Researcher: How does a small protein hold on to a site that combines a strand's backbone, nonpolar side chains and charged groups? Any polar group it covers gives up water and needs a new partner. Our target is a barstar (barnase inhibitor) domain-containing protein from Rhodocyclales, and the binder is a 94-residue minibinder.

Target sequence: MNPAAFARLLEDFERAGVYHLTPGGMDALAQACAQADLHLIQIPLKETPRMADALAILTQATQCPAHEGAHLDDLAEMLSDFSWLPANGYVLLVEDADNLIASEPSGVQKLLEAFQTACHHWQGQEIPFWAFIGLRGDGVALLPMIG

Starting binder: SSYSKENSMKISKEEAKELGLDGFDGAIFQYGENKFAVVIEDDGDYEIAQFKTLEDLKNFLIEEYGYDEDDIEAFVRLNIPKKLKEILEELERR

In silico complex, binder last:
């Protein structure tokens, strides 16, 4: 656990982006978010192998009033408009994504691309937006490339 | 050694600054399937090293740079600076 490393990362607005979170990092990240006054949005995907279910969980976690069960095609737009969740910055934590990645790797690639698009949008407004993808396993070999 | 390292290179502080890497110390990147890199600052100079697994990368930090496991970053950067990506691709061709 290294809460200090997360605190230093989260203080650096220019490093806002999309990250893979290794096992055991969730508590340190949550602690750093609380200290930095960043709005933490947790997306628990344990035993969630289907993208439709993952999107429903994500839509509910963001409390989006306009959409239930958001589509991948609309996800970047949804994540780029948090008028109902005003904050100094946002941290999106996807937890236990192992089953989703194994079952729907192409869908996960689109999910990560939507997170990246949202990061760029918020950067243009000088609001930090962080996305962390947590797995239970330490193997990240199957995570899709961004960019 | 308990790890398998692919390629690596060392650059000066001046080179790291020109490449925009001088802010990284023990920074972990994933740039593809089974493709991990670390950028390490050591006494003003920098090393860029490549690994097939995150476990090999972590063991490298412990064994060669004396990291405690608690000092190793618990996150991997999926956004890679363009200059670093070019360096990593060039290293792969060696």
């Amino acid at each position: 656990m290294n809460p200090a490393a997360f605190a230093r990362l989260l203080e650096d607005f220019e490093r806002a982006g999309v990250y893979h979170l290794t096992p055991g990092g969730m508590d340190a990240l949550a602690q750093a978010c609380a200290q930095a006054d960043l709005h933490l949005i947790q997306i628990p995907l344990k035993e969630t192998p289907r993208m439709a279910d993952a999107l429903a969980i994500l839509t509910q976690a963001t409390q989006c009033p306009a959409h239930e069960g958001a589509h991948l095609d609309d996800l970047a737009e949804m994540l780029s408009d948090f008028s109902w969740l005003p904050a100094n910055g946002y941290v999106l934590l996807v937890e236990d994504a192992d089953n989703l990645i194994a079952s729907e790797p192409s869908g996960v690639q689109k999910l990560l691309e939507a997170f990246q698009t949202a990061c760029h949008h918020w950067q243009g407004q000088e609001i930090p937006f962080w996305a962390f993808i947590g797995l239970r396993g330490d193997g990240v070999a199957l995570l899709p490339m961004i960019g | 050694s308990s790890y398998s390292k692919e390629n690596s290179m060392k650059i000066s502080k001046e080179e790291a600054k020109e490449l925009g890497l001088d802010g990284f110390d023990g920074a972990i990147f994933q740039y593809g399937e089974n493709k991990f890199a670390v950028v390490i600052e050591d006494d003003g100079d920098y090393e860029i090293a490549q690994f097939k697994t995150l476990e090999d990368l972590k063991n490298f930090l412990i064994e060669e740079y004396g990291y405690d496991e608690d000092d190793i970053e618990a996150f991997v950067r999926l956004n890679i600076p363009k200059k670093l990506k070019e360096i990593l691709e060039e290293l792969e061709r060696r």

Modeller: The structures and binding effects we discuss are all computed, not measured. In the starting model, binder residues 74 to 79 run along the target's strand around Val18 to His20, pairing backbone with backbone. The binder's Phe75 rests against the target's Phe6, Leu9 and Tyr19, and its Phe36 against the target's Val140.

Researcher: What does Val76Asn do, in the binder's fifth strand?

Modeller: Predicted affinity falls. Val76 forms a backbone hydrogen bond with the target's His20, whereas the mutant has no reliable docked arrangement. Asparagine has the same backbone groups but favors strands less than valine does, so it may weaken the pairing indirectly.

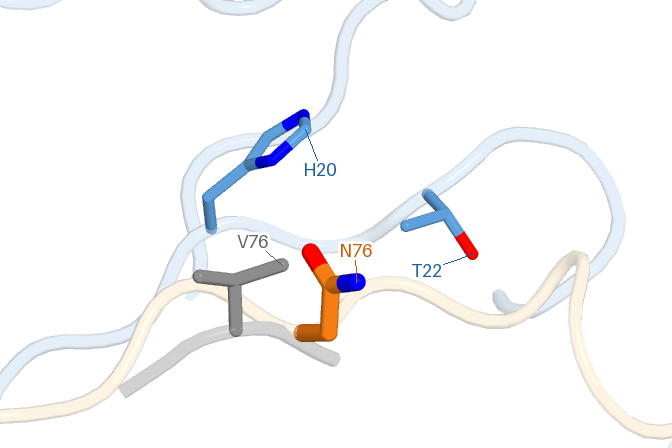
Val76Asn laid onto the earlier pose near the target's His20 and Thr22, with the old side chain gray, the new one orange and target residues blue. Here and below, any dashes link polar atoms that lie close in one sampled model; the text goes by what most predictions agree on, which may be fewer bonds.

Researcher: And Leu78Glu, in the loop just after that strand?

Modeller: This also lowers predicted affinity. Leu78 bonds backbone to backbone with the target's Val18 and nestles against Val18, Tyr19, His20 and Ile146. With glutamate, the binder cannot be placed with confidence. Burying a charge on this largely nonpolar patch is probably costly.

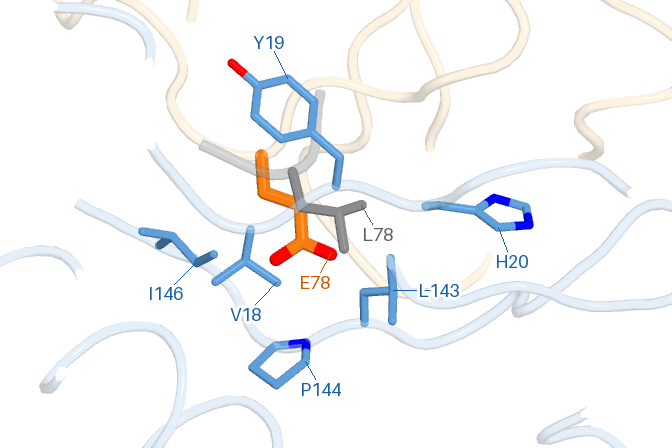
Leu78Glu beside the target's Val18, Tyr19, His20, Leu143, Pro144 and Ile146.

Researcher: What about Gly23Ser, in another binder loop?

Modeller: Predicted affinity rises sharply, and this mutant becomes the running best. Gly23 only brushes the target's Arg15. Serine hydrogen-bonds to the target's Glu14 and, through its backbone, to Arg15. The binder's Arg77 also gains hydrogen bonds to the target's Tyr19 and the backbone of Arg15 and Ala16. A small polar side chain may help seat this whole edge of the interface.

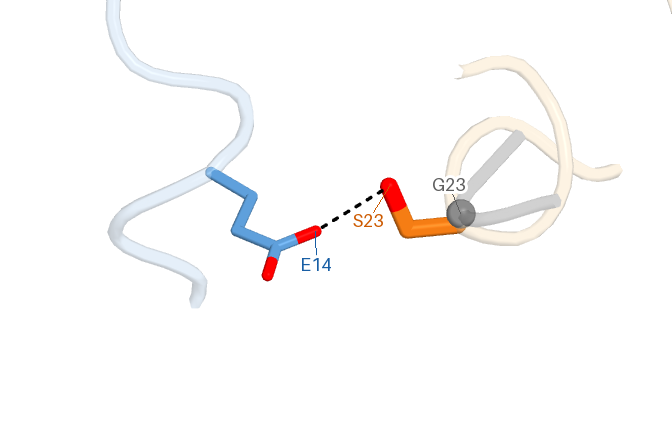
Gly23Ser near the target's Glu14, with the old binder laid onto the new pose.

Researcher: With Ser23 in place, how does Leu78Ile fare?

Modeller: It raises predicted affinity and is carried forward. Both residues keep the backbone bond to the target's Val18 and lie against Val18, Tyr19 and Ile146, but isoleucine reaches the target's Leu112 where leucine now meets Leu143. Unlike glutamate, it preserves the nonpolar character, and branching closer to the backbone may fit this patch better.

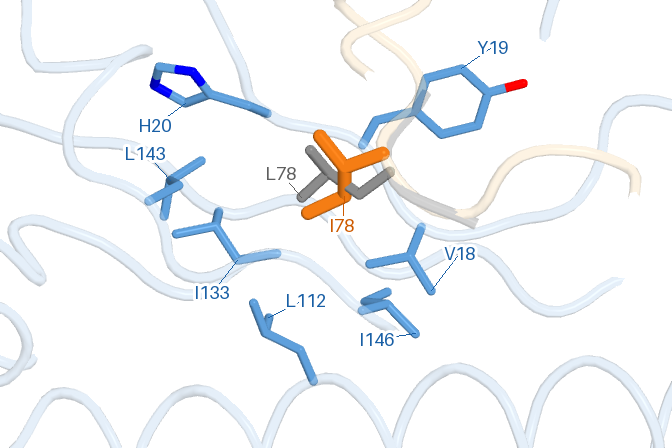
Leu78Ile among the target's Val18, Tyr19, His20, Leu112, Ile133, Leu143 and Ile146.

Researcher: What happens with Ser2Asn, near the binder's amino terminus?

Modeller: Predicted affinity rises again, so Asn2 joins Ser23 and Ile78 in the running best. Neither serine nor asparagine touches the target consistently here, and the contacts do not explain the gain.

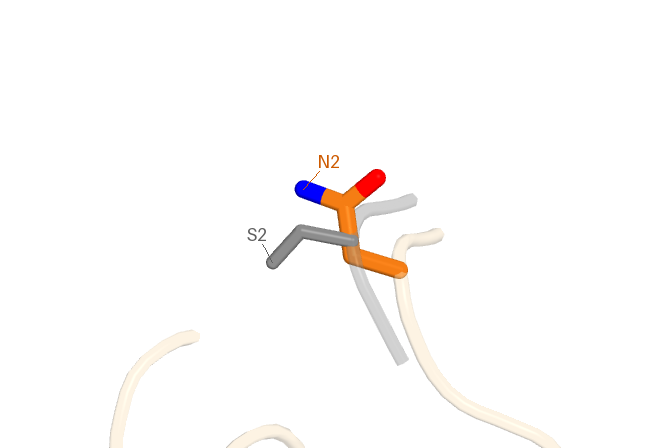
Ser2Asn, with no target residue close enough to be drawn.

Researcher: How about Glu73Gln, in the loop leading into the fifth strand?

Modeller: There is a large fall in predicted affinity. Glu73 forms a salt bridge with the target's Arg15, which glutamine hardly reaches. The binder's Ser23 and Asp25 gain backbone hydrogen bonds to Arg15, but these evidently do not compensate. Glutamine is nearly the same shape as glutamate, which suggests that the charge is what matters.

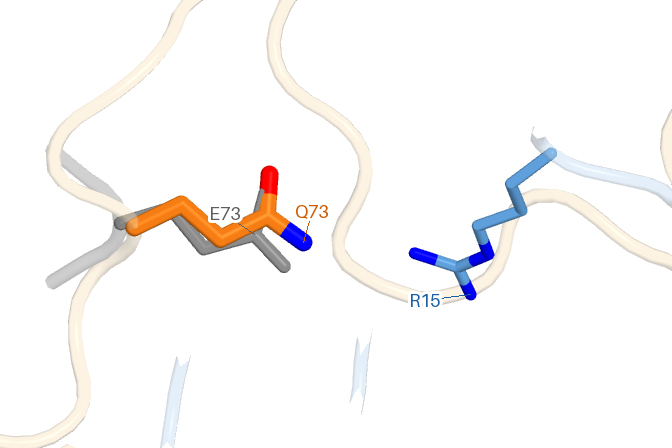
Glu73Gln beside the target's Arg15.

Researcher: And Ser23Lys?

Modeller: Predicted affinity falls. In the running best, Ser23 now only grazes the target's Asp12, Glu14 and Arg15. Lysine lies along Glu14 and forms a salt bridge with it, while the binder's Arg77 regains a hydrogen bond to the target's Tyr19. The added contacts do not account for the fall, though an exposed salt bridge may return too little to pay for restraining a long, flexible side chain.

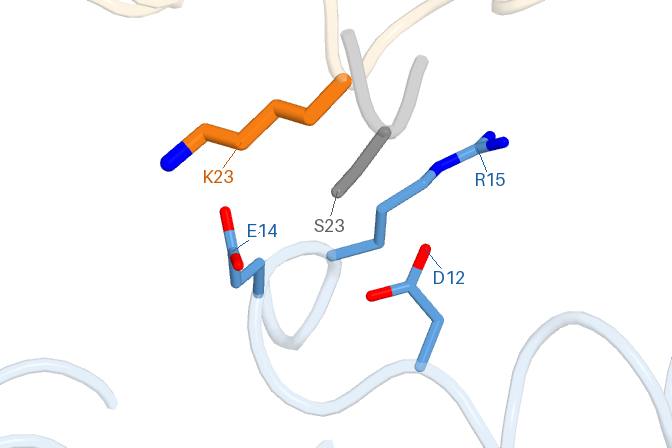
Ser23Lys near the target's Asp12, Glu14 and Arg15.

Researcher: What does Phe36Gln do, in the binder's third strand?

Modeller: Predicted affinity falls steeply. Phe36 presses against the target's Val140, and the glutamine mutant yields no dependable pose. A polar amide is likely a poor substitute for a broad aromatic face against valine, and the ring may also support the binder's own fold.

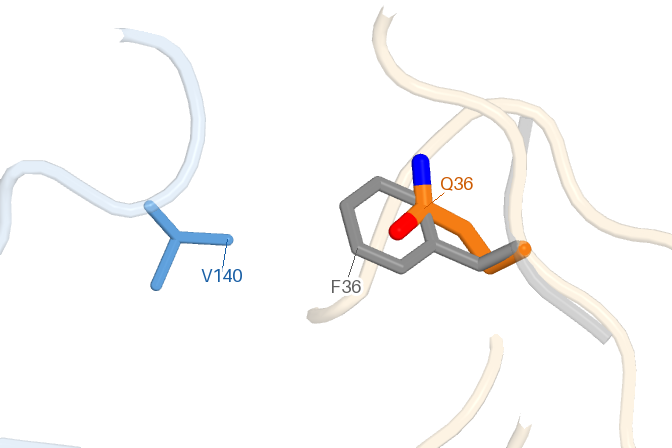
Phe36Gln laid onto the earlier pose, beside the target's Val140.

Researcher: How does Asp70Tyr, a loop swap, compare with the running best?

Modeller: It lowers predicted affinity. Asp70 makes a backbone hydrogen bond to the target's Asn2, whereas tyrosine merely skims the target's Met1. Elsewhere, the binder's Gln30 gains packing and a hydrogen bond at the target's Val140, and its Arg77 bonds to the target's Tyr19. The bulky ring may shift the loop at a cost those gains cannot cover.

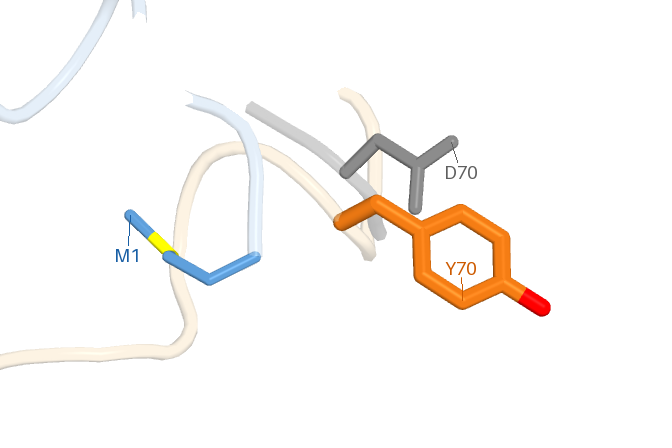
Asp70Tyr near the target's Met1.

Researcher: What about Arg77Leu, in the fifth strand?

Modeller: The fall in predicted affinity is large. Arg77 lies against the target's Tyr19 and hydrogen-bonds to the backbone of the target's Arg15 and Ala16. With leucine, the binder's placement becomes uncertain. Leucine could offer nonpolar contact, but its side chain cannot donate hydrogen bonds, which plausibly leaves this target loop unanchored.

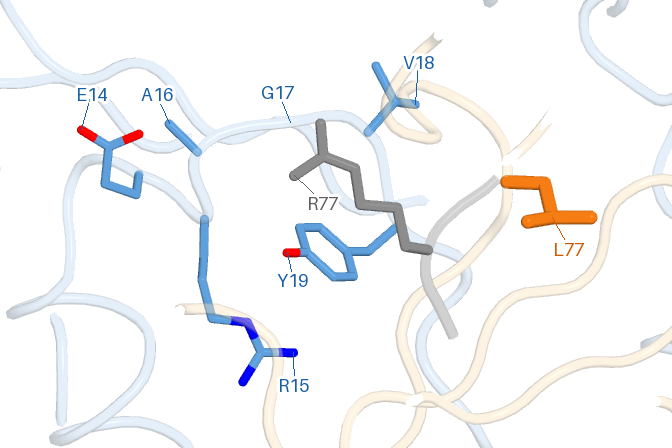
Arg77Leu laid onto the earlier pose, beside the target's Glu14 through Tyr19.

Researcher: And Glu73Trp?

Modeller: Predicted affinity drops sharply. Tryptophan trades the salt bridge to the target's Arg15 for packing against the target's Ala5. The binder's Ser23 and Asp25 again pick up backbone bonds to Arg15, while its Asp70 loses the bond to the target's Asn2. Together with the glutamine mutant, this suggests that neither neutral polarity nor bulk replaces the negative charge.

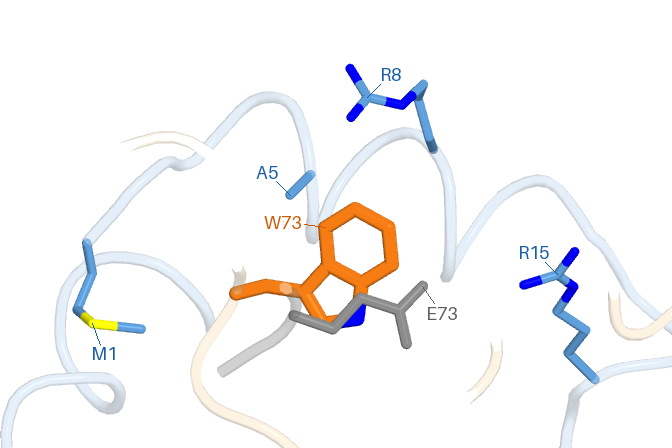
Glu73Trp near the target's Met1, Ala5, Arg8 and Arg15.

Researcher: What comes of Gln30Asn, in the binder's second strand?

Modeller: Predicted affinity falls a long way. Gln30 rests on the target's Met145, while the shorter asparagine meets the target's Val140 instead. The binder's Val76 also gains contact with Val140, and its Asp70 loses the bond to the target's Asn2. The amide is retained, so reach may matter, as may asparagine's weaker preference for strands.

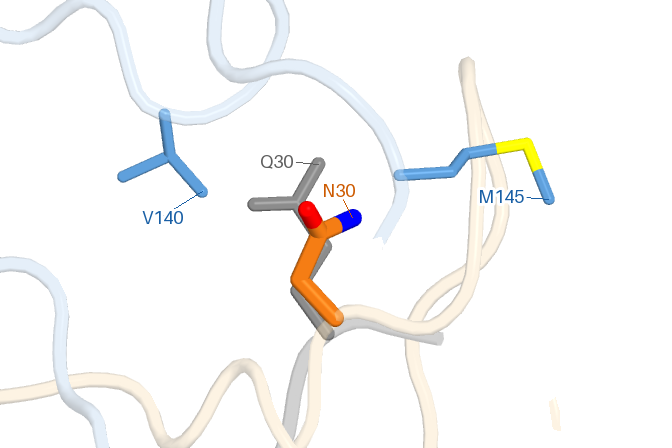
Gln30Asn near the target's Val140 and Met145.

Researcher: What if position 23 goes back to its starting residue, Ser23Gly?

Modeller: That brings a steep fall in predicted affinity. Serine's light touch on the target's Asp12, Glu14 and Arg15 gives way to no lasting contact. The binder's Arg77 also loses its bonds to the backbone of the target's Arg15 and Ala16, and its Ile78 leaves the target's Leu112. The Arg77 bonds arrive with serine and depart with glycine, so serine probably acts indirectly, perhaps by steadying its loop.

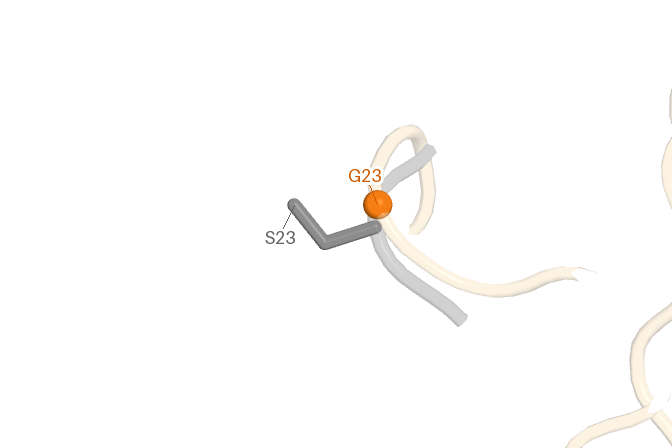
Ser23Gly with the old binder laid onto the new pose, and no target residue close enough to be drawn.

Researcher: How does Gly32Trp do, in the second strand?

Modeller: Predicted affinity falls heavily. Gly32 sits just within reach of the target's Met145, and with tryptophan no convincing complex emerges. There may simply be no room for the large ring, either against the target or within the binder.

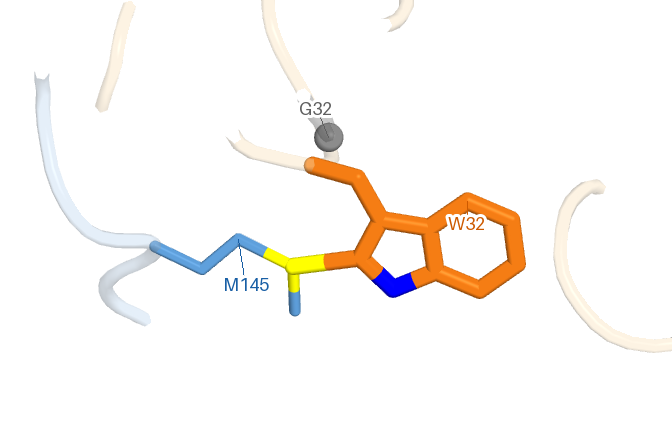
Gly32Trp near the target's Met145.

Researcher: And Arg77Pro?

Modeller: Here too, predicted affinity falls greatly. Arginine's packing on the target's Tyr19 and its bonds to the target's Arg15 and Ala16 give way to an unresolved pose. Like leucine, proline lacks side-chain hydrogen bond donors. It also constrains the backbone and removes its amide hydrogen, which may distort the pairing strand.

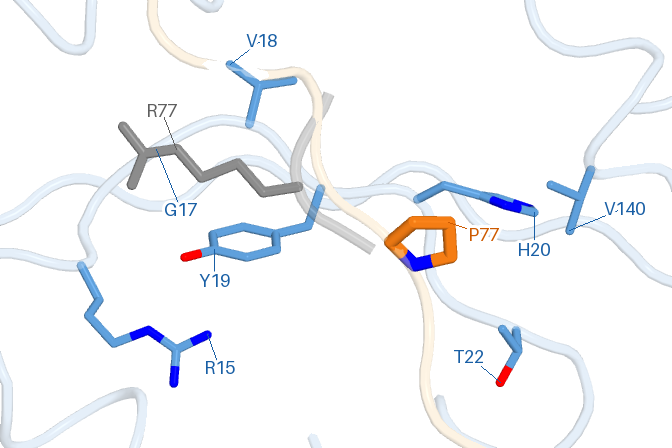
Arg77Pro laid onto the earlier pose, near the target's Arg15, Gly17 through His20, Thr22 and Val140.

Researcher: What does Lys85Glu do, in the binder's third helix?

Modeller: It produces a large drop in predicted affinity. Lys85 makes only glancing contact with the target's Gly147, and glutamate has no stable partner on the target. The binder's Gln30 gains contact with the target's Val140, while its Asp70 loses the bond to the target's Asn2. Gly147 ends the modelled chain, so its terminal carboxylate might repel glutamate, but such sparse contact leaves the explanation uncertain.

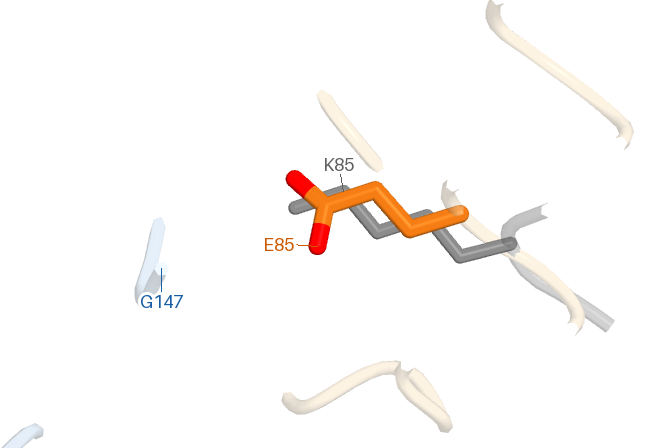
Lys85Glu near the target's Gly147.

Researcher: And Val76Lys?

Modeller: Predicted affinity falls sharply. In place of valine's backbone pairing with the target's His20, there is no trustworthy pose. Asparagine and lysine both replace a compact, nonpolar strand former with something polar, so either may unsettle the strand, with lysine's length and charge perhaps adding to the cost.

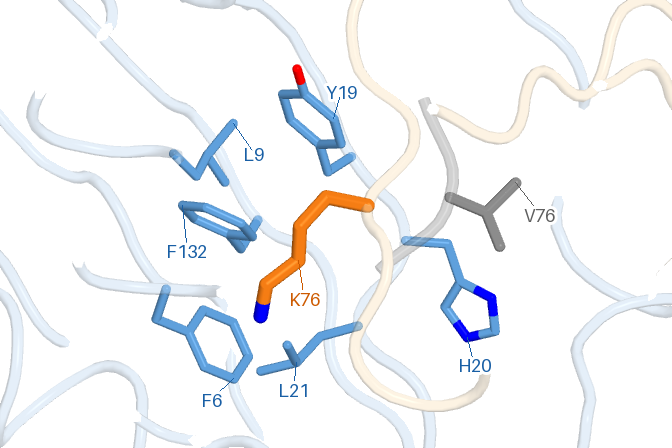
Val76Lys laid onto the earlier pose, near the target's Phe6, Leu9, Tyr19, His20, Leu21 and Phe132.

Researcher: Which design comes out best overall?

Modeller: The one carrying Ser2Asn+Gly23Ser+Leu78Ile. Its predicted affinity is far above that of the starting binder, and its interface is modelled with confidence.

Final binder: SNYSKENSMKISKEEAKELGLDSFDGAIFQYGENKFAVVIEDDGDYEIAQFKTLEDLKNFLIEEYGYDEDDIEAFVRINIPKKLKEILEELERR

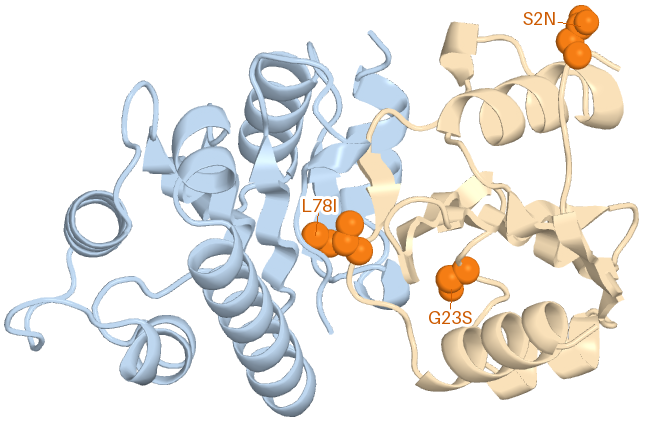
The whole final complex, with the target pale blue, the binder pale orange and the side chains that differ from the start as orange spheres.

Researcher: So what does this target want from a binder?

Modeller: The predictions favor a segment that pairs with the target's backbone at Val18, His20 and Thr22. Along it, the binder does best with a compact, nonpolar valine at 76, an arginine at 77 to reach the backbone of the target's Arg15 and Ala16, and isoleucine at 78 against the target's Val18, Tyr19, Leu112 and Ile146. The binder's Ala74, Phe75 and Asn79 also carry contacts, though no swap tests them.

Around that segment, they favor a negative charge at binder position 73 for the target's Arg15, a small polar serine at 23, an aromatic ring at 36 on the target's Val140, and glutamine at 30 reaching the target's Met145. The binder's Asp70, Lys85 and Asn2 are also preferred, for less clear reasons.

They disfavor polar or charged replacements at binder positions 36, 76 and 78, neutral ones at 73 and 77, glycine or lysine at 23, a shorter amide at 30, bulky rings at 32 and 70, and charge reversal at 85. A new contact alone is no guarantee of higher predicted affinity, so judge each swap by what happens across the whole interface.